Engineer: The target is GreA, a bacterial transcription elongation factor, and the binder is a nanobody.

Target sequence: MSNDSMLSQEGFDKLTKELEFLKGPERQRIAENIREAKSHGDLKENAMYHEAKLNQTRLESRIAELERVLMHAQIIDMEHEEGTAHLGSKIVLEDLEWGDKMKIELVGAFEADPINDLISVAAPMGAALLGKRAGEEIEVEAPAGTQKYKILSVD

Starting nanobody: QVQLVESGGGLVQAGGSLRLSCTASGRNFLIAKMAWFRQAPGKERDRVSAITVYFGLTWYHDSVKGRFTISRDNAKNTVYLQMNSLKPEDTAVYYCAALIRDLDGDNKKKDYWGQGTQVTVSS

This is the structural model for those sequences.
């Protein structure tokens, strides 16, 4: 409940536009697919109809999830010093073990997607980065042991 | 005791695709990071892509960005390299590397290397 409702203004706007799309054009498209599947008549096990109904269920579930998130959203616009990492910061890290340079963005927990370099401020990596500046090093605990990174830039 | 085994190399025409895989096996170890390197004839070994295991952060060499994708299987200690739009200059022996903490050994993170798998891209 707590941190999964934290959003940047950009994140809030993006989800709002998704919700509008799902409630308007996409809901209509799926309703049309259900009507088309019914028009094919008397199949005892109408695969088109069952697939369309499954898509309807997925749609309505996503709509309900977005409505909950947006209703309880906390838009984070907290005071922070220029040049320090905060919600919405884009950060370049250097992995101090192999020297790899990695680019990430700090986001709220609902927006998190580590595979696409969107790191939650509530996750260990994100929490260690909050408030830090370029030039600082951080240590983050992981199952294989402590991992060390150097912050190369904060935008 | 911990071993990395690569597979999936071969001969392919330019524009084609290959998927490499690398599995870490052993008894009692933890993986921090996995990577792919390559070595073309007469050239030094270059890093191609890497992934941190727990955090999932990825890196790609500029020469392969947008064409290659590194990924990991949740439970199998396996990393993949999906190589699309292959070019003759991608021809090399591809090596899997991993940063591993061997709990039955000295319990320190050390580099482990596979034996390599040949990828050849014909024009």
């Amino acid at each position: 409940m707590s941190n999964d409702s934290m959003l940047s203004q950009e994140g809030f706007d993006k989800l709002t536009k998704e919700l509008e799309f799902l409630k308007g054009p996409e809901r209509q498209r799926i309703a049309e697919n259900i009507r088309e599947a019914k028009s094919h008549g008397d199949l005892k096990e109408n695969a088109m109809y069952h697939e369309a109904k499954l898509n309807q269920t997925r749609l309505e579930s996503r709509i309900a999830e977005l409505e909950r998130v947006l209703m309880h959203a906390q838009i984070i616009d907290m005071e922070h010093e220029e040049g320090t990492a905060h919600l919405g910061s884009k950060i370049v890290l250097e992995d101090l073990e192999w020297g790899d340079k990695m680019k990430i963005e700090l986001v709220g927990a609902f927006e998190a997607d580590p595979i696409n370099d969107l790191i939650s401020v509530a996750a260990p990596m994100g929490a260690a980065l909050l408030g830090k500046r370029a030039g600082e090093e951080i240590e983050v605990e992981a199952p294989a042991g402590t991992q060390k990174y150097k912050i190369l830039s904060v935008d | 005791q911990v071993q990395l085994v690569e597979s999936g190399g071969g001969l392919v025409q330019a524009g084609g695709s290959l998927r490499l895989s690398c599995t870490a096996s052993g008894r009692n170890f933890l993986i921090a990071k996995m990577a792919w390197f390559r070595q073309a004839p007469g050239k030094e070994r270059d890093r191609v892509s890497a992934i941190t295991v727990y955090f999932g952060l990825t890196w790609y060499h500029d020469s392969v960005k947008g064409r290659f994708t590194i990924s990991r299987d949740n439970a199998k200690n396996t990393v993949y390299l999906q190589m699309n739009s292959l070019k003759p200059e991608d021809t090399a022996v591809y090596y899997c590397a991993a940063l591993i903490r061997d709990l039955d050994g000295d319990n320190k993170k050390k580099d482990y290397w596979g034996q390599g798998t040949q990828v050849t891209v014909s024009s």

Where is the site?

Analyst: Mostly on strands and loops of GreA. It includes acidic Asp95, Glu97 and Asp100 around Trp98, nonpolar residues such as Met102, Ile104 and Met125, and a loop carrying Pro143 and Ala144. Numbering is sequential along each chain, with no antibody scheme. All structures and binding effects here are computed, not measured.

Engineer: The first mutant changes the binder's leucine 57 to aspartate. In CDR2, Leu57 rests against GreA's Met102, Ile104 and Ile119. How does this affect affinity?

Analyst: It is predicted to lower it. The mutant has no reliable bound pose, so its contacts are unknown. A charged carboxylate is probably costly to bury among these nonpolar side chains.

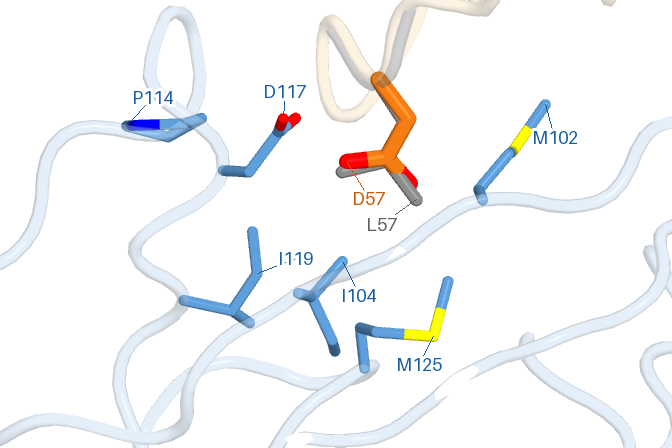
Leucine 57 to aspartate, overlaid on the earlier pose, with the old side chain gray, the new one orange, and target residues, including Met102, Ile104 and Ile119, blue. In every panel, a dashed line is a polar contact in that particular model; some don't hold up in repeat predictions, and the text doesn't count them.

Engineer: The binder's Gly56 only grazes GreA's Pro114 and Ile115. Does changing glycine 56 to proline disrupt association?

Analyst: No, predicted association is about the same, so the starting design remains the running best. Proline settles against target Pro114, while binder Thr52 loses its contact with Met102. The gain and loss may cancel.

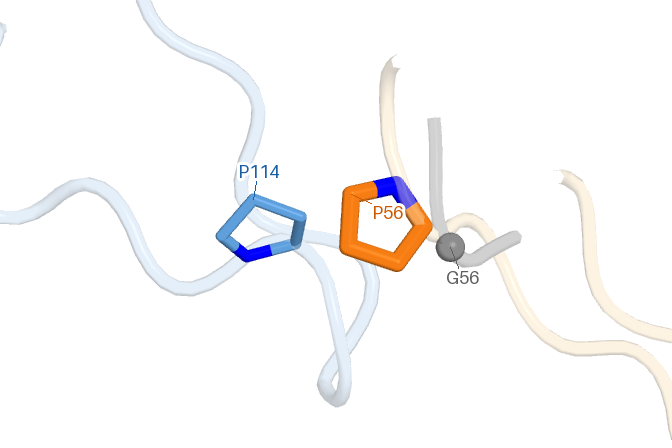
Glycine 56 to proline, beside target Pro114.

Engineer: In the running best, Thr52 of CDR2 leans on GreA's Met102. What comes of changing threonine 52 to tyrosine?

Analyst: Improvement, predicted to be large, and this becomes the running best. Tyr52 hydrogen-bonds to target Asp95 and Asp100 and lies against both, as well as Met102 and Tyr149. Binder Lys33 switches a salt bridge from Asp100 to Glu97, and binder Leu99 loses contact with Glu97. The ring likely fills space while delivering its hydroxyl to the two carboxylates.

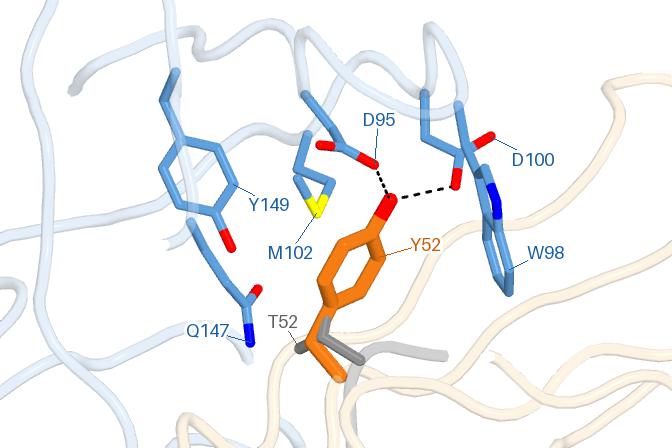
Threonine 52 to tyrosine, with target Asp95, Asp100, Met102 and Tyr149.

Engineer: Phe55, also in CDR2, contacts GreA's Met125, Val140, Gln147 and Tyr149. Does binding get worse or better with phenylalanine 55 to isoleucine?

Analyst: Better, by the prediction, so Ile55 joins Tyr52 in the running best. It keeps only the contacts with Met125 and Tyr149. A compact, branched side chain may fit more comfortably, though the contacts alone don't explain the gain.

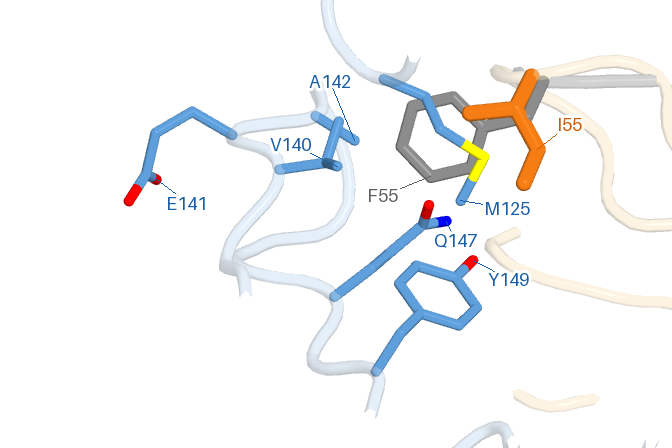
Phenylalanine 55 to isoleucine, with target Met125, Val140, Gln147 and Tyr149.

Engineer: The binder's Leu57 now touches target Pro114 along with Met102, Ile104 and Ile119. What does leucine 57 to phenylalanine do to affinity?

Analyst: It lowers the predicted affinity, so leucine stays. The ring keeps Met102 and Ile104 but loses Pro114 and Ile119, although binder Lys109 gains contact with Ala144. Being nonpolar seems insufficient here without the shape to match.

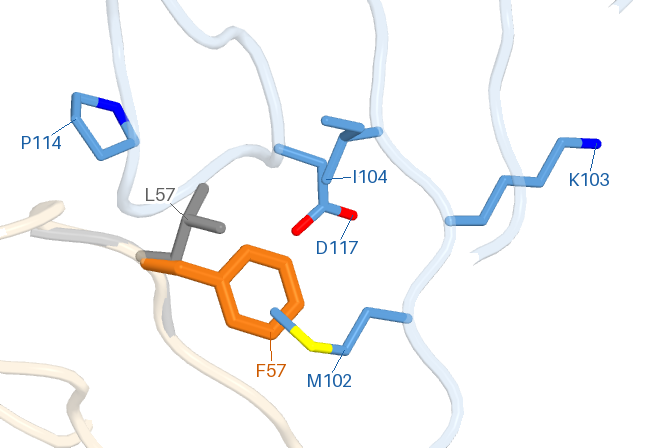
Leucine 57 to phenylalanine, with the old binder overlaid on the new pose, near target Met102, Ile104 and Pro114.

Engineer: Ile51 in CDR2 has no consistent contact with GreA. Does isoleucine 51 to proline disrupt association?

Analyst: Yes, modelled association is severely disrupted, and no dependable pose emerges. Proline removes a backbone hydrogen-bond donor and restricts the chain, which may distort the segment that positions neighbouring Tyr52.

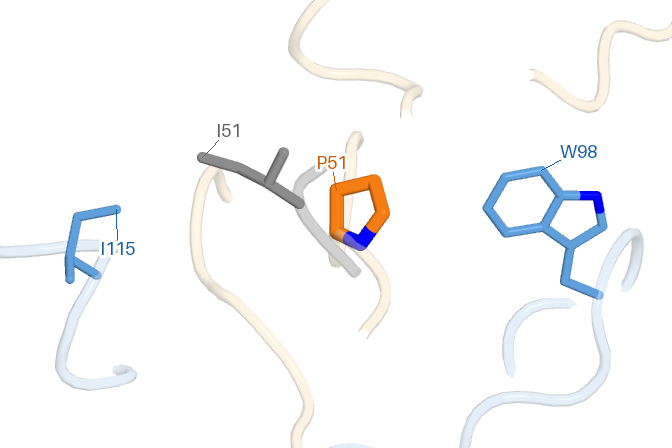
Isoleucine 51 to proline, overlaid on the earlier pose, with target Trp98 and Ile115.

Engineer: Take the binder's Leu57 again, against target Met102, Ile104, Pro114 and Ile119. What verdict describes leucine 57 to asparagine?

Analyst: Decline, and a steep one in the prediction. Asn57 only skims Met102, Ile104, Pro114, Ile115 and Asp117, and binder Tyr52 loses its packing against Asp100. Asparagine is close to leucine in size, so its polarity is the likely problem.

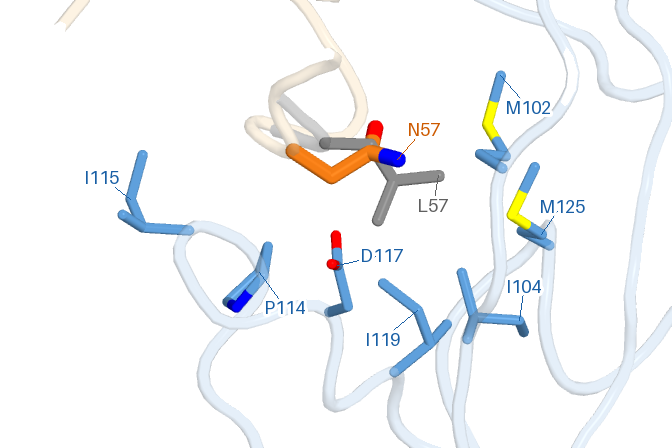
Leucine 57 to asparagine, with target Met102, Ile104, Pro114 and Ile119.

Engineer: The binder's Ile55 sits against GreA's Met125 and Tyr149. Is binding worse or better with isoleucine 55 to leucine?

Analyst: Much worse, as computed. Leucine touches the same residues, and binder Lys109 adds a contact with Ala144, so the contacts don't account for the drop. Isoleucine branches nearer the backbone than leucine or phenylalanine, which might suit this loop's shape.

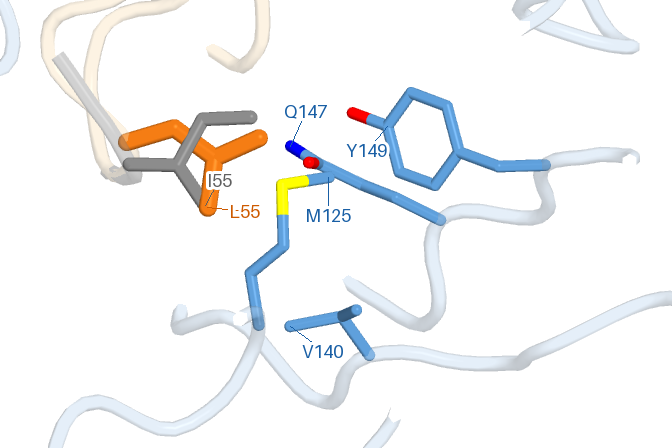
Isoleucine 55 to leucine, with target Met125 and Tyr149.

Engineer: The binder's Tyr52 hydrogen-bonds to target Asp95 and Asp100 and presses against them and Met102. How does tyrosine 52 to tryptophan alter affinity?

Analyst: It is expected to lower it sharply. Tryptophan touches the same residues and bonds to Asp95, but the bond to Asp100 goes, and binder Leu57 loses Met102. The bulkier ring probably cannot place its donor to serve both acids.

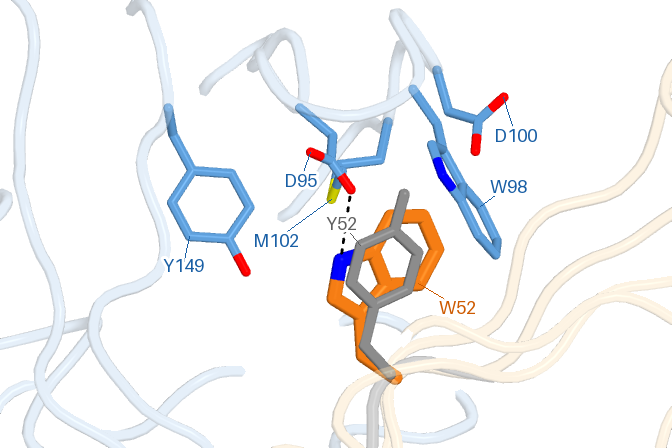
Tyrosine 52 to tryptophan, with target Asp95, Asp100 and Met102.

Engineer: Thr58 in CDR2 just brushes GreA's Ile115 and Asp117. Does threonine 58 to isoleucine disturb association?

Analyst: No, computed association is essentially unaffected, and the change isn't kept. Ile58 rests on Ile115, while binder Leu30 and Lys109 gain contacts with target Pro143 and Ala144, respectively. These additions apparently bring little net benefit.

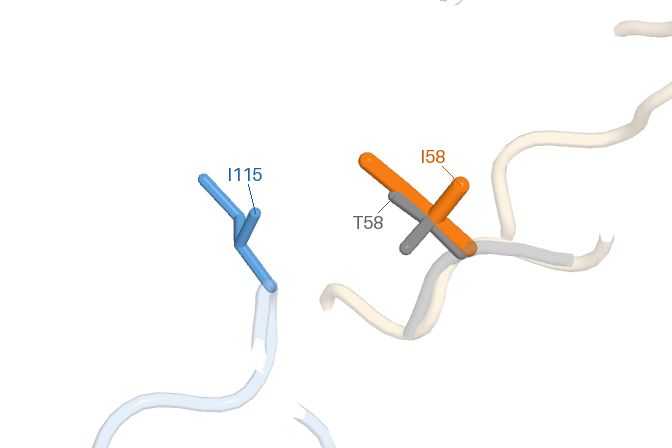
Threonine 58 to isoleucine, beside target Ile115.

Engineer: Suppose the binder's Tyr52, with its bonds to target Asp95 and Asp100, reverts. Sum up tyrosine 52 to threonine.

Analyst: Decline, predicted to be large. Threonine scarcely reaches Asp95 and Tyr149, and binder Lys33 swaps its Glu97 salt bridge back to Asp100. Threonine has a hydroxyl too, but seems too short to put it where it is useful.

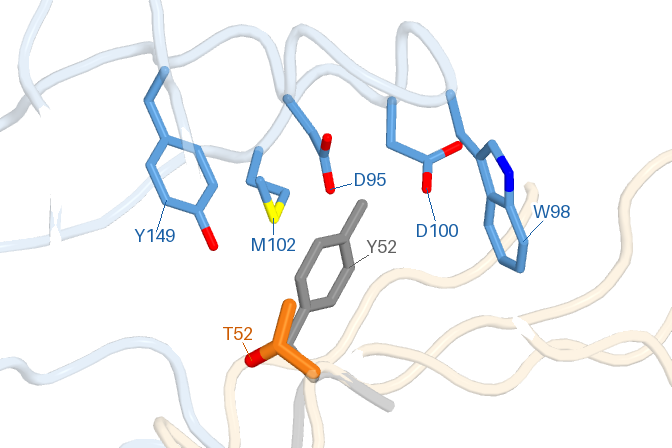
Tyrosine 52 to threonine, with target Asp95, Asp100 and Tyr149.

Engineer: Changing the binder's tyrosine 52 to phenylalanine keeps the ring and removes the hydroxyl that bonds to those aspartates. Worse or better?

Analyst: Far worse, the prediction says. The ring still lies against target Asp95 and Met102 and also meets Tyr149, but both hydrogen bonds and the Asp100 contact disappear. With the threonine and tryptophan results, this suggests the position needs a hydroxyl held at tyrosine's reach.

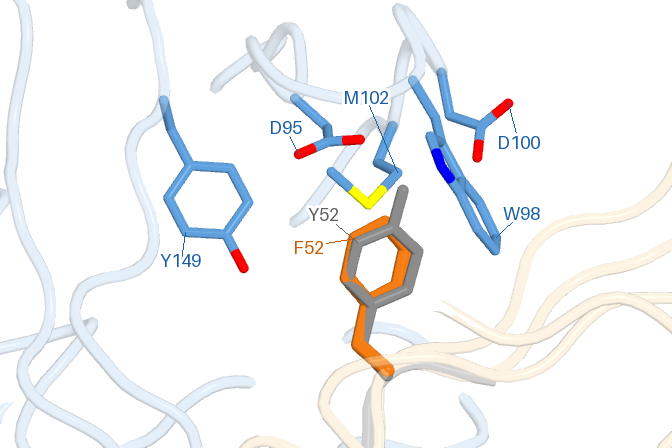
Tyrosine 52 to phenylalanine, with target Asp95, Asp100, Met102 and Tyr149.

Engineer: The next mutant combines leucine 30 to phenylalanine in CDR1 with threonine 58 to alanine in CDR2. Leu30 contacts target Ala144, and Thr58 lightly touches Ile115 and Asp117. How does the pair affect affinity?

Analyst: It raises the predicted affinity, and both changes enter the running best. Phe30 covers Pro143 as well as Ala144, while Ala58 only grazes the target. Binder Ile51 now meets Ile115, Gly56 forms a backbone-to-backbone hydrogen bond with that same target residue, and Lys109 reaches Ala144. Binder Asp111 loses its hydrogen bond to Trp98. Aromatic rings often stack well on proline, and alanine may let CDR2 settle closer, but neither change can be credited alone.

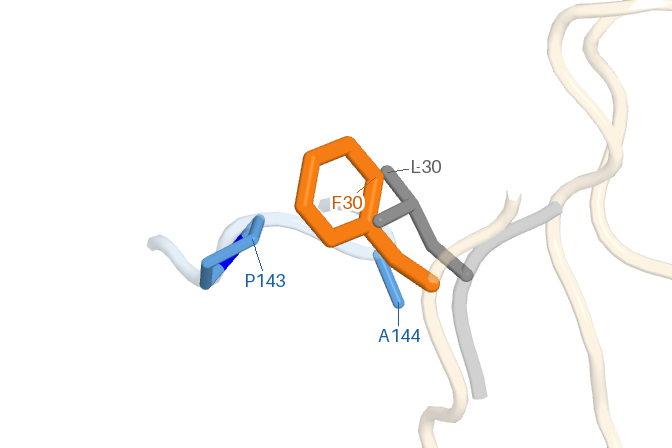
Leucine 30 to phenylalanine, with target Pro143 and Ala144.

Engineer: Another pair is leucine 57 to proline with arginine 101 to glutamate. The binder's Leu57 lies on target Met102, Ile104 and Ile119. Its Arg101, in CDR3, hydrogen-bonds to the backbone of Pro143 and touches Ala144. Do these changes disrupt association?

Analyst: Yes, severely in the prediction, with no trustworthy pose. Proline could bend CDR2 and give up leucine's packing, and glutamate cannot donate arginine's hydrogen bond. Their shares of the loss can't be separated.

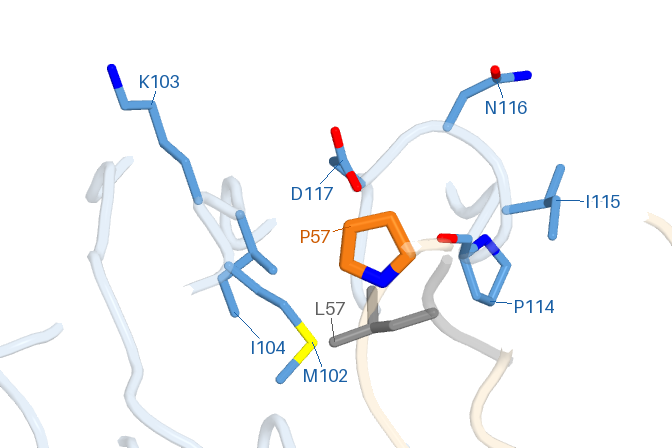
Leucine 57 to proline, overlaid on the earlier pose, with target Met102, Ile104 and Pro114.

Engineer: Now take isoleucine 55 to phenylalanine with arginine 101 to leucine. The binder's Ile55 contacts target Met125 and Tyr149, and its Arg101 contacts Pro143 and Ala144. A verdict on the result?

Analyst: Decline, as modelled. Phe55 regains Val140 and Gln147, while Leu101 keeps Ala144 but lacks the bond to Pro143. Binder Tyr54 loses target Pro124 and Val140, and binder Lys109 loses Ala144. Phenylalanine already fares worse than isoleucine here and may crowd Tyr54, but the missing hydrogen bond could also matter.

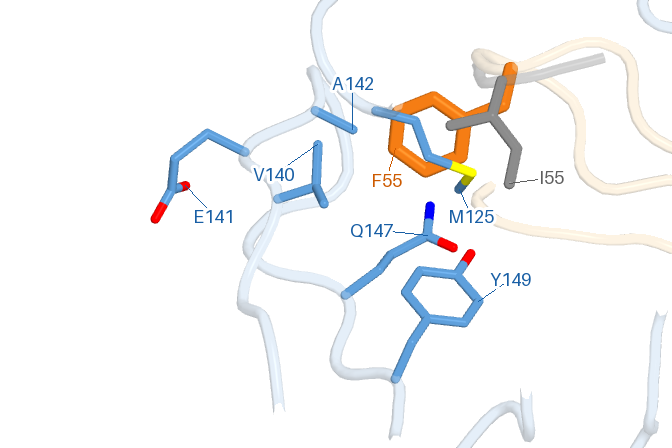
Isoleucine 55 to phenylalanine, with target Met125, Val140, Gln147 and Tyr149.

Engineer: Trp59 in CDR2 lies across GreA's Asp100 and Met102. Does binding get worse or better with tryptophan 59 to asparagine?

Analyst: Worse, it is predicted. Asn59 keeps only Asp100. Binder Tyr52 loses packing against Asp100 and binder Ile55 loses Tyr149, although Leu57 picks up target Pro114 and Asp111 recovers its bond to target Trp98. The broad ring probably both covers Met102 and steadies its neighbours.

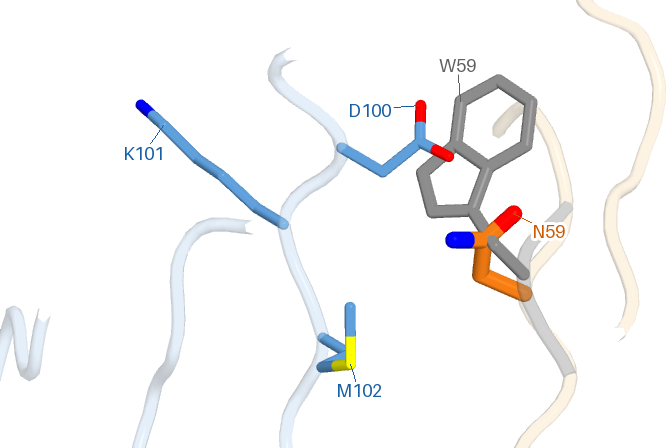
Tryptophan 59 to asparagine, with target Asp100, Lys101 and Met102.

Engineer: Which design comes out best overall?

Analyst: The one combining leucine 30 to phenylalanine, threonine 52 to tyrosine, phenylalanine 55 to isoleucine and threonine 58 to alanine. It is predicted to bind far better than the start, with a confidently modelled interface.

Its sequence: QVQLVESGGGLVQAGGSLRLSCTASGRNFFIAKMAWFRQAPGKERDRVSAIYVYIGLAWYHDSVKGRFTISRDNAKNTVYLQMNSLKPEDTAVYYCAALIRDLDGDNKKKDYWGQGTQVTVSS

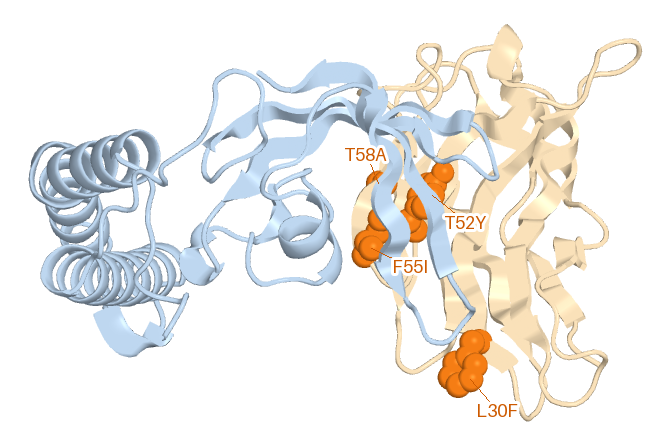
The whole final complex, with GreA pale blue, the nanobody pale orange and the side chains that differ from the start as orange spheres.

Engineer: What does this target want from a binder?

Analyst: The predictions favor an interface centred on CDR2. They prefer tyrosine at binder position 52, bonding to GreA's Asp95 and Asp100, and isoleucine at 55, against Met125 and Tyr149. They also prefer leucine at 57, on the Met102, Ile104 and Ile119 patch, and tryptophan at 59, over Asp100 and Met102. Phenylalanine at 30 and alanine at 58 are favored as a pair.

Around that core, the binder's Lys33, Arg47 and Lys109 form modelled salt bridges with GreA's acidic residues, and its Arg101 bonds to the backbone of Pro143, though no mutant isolates their value.

The predictions argue against polar or acidic residues at 57, proline at 51, and the pairing of proline at 57 with glutamate at 101. They also warn against trusting similar chemistry: phenylalanine or tryptophan at 52, leucine at 55 and phenylalanine at 57 all weaken computed binding.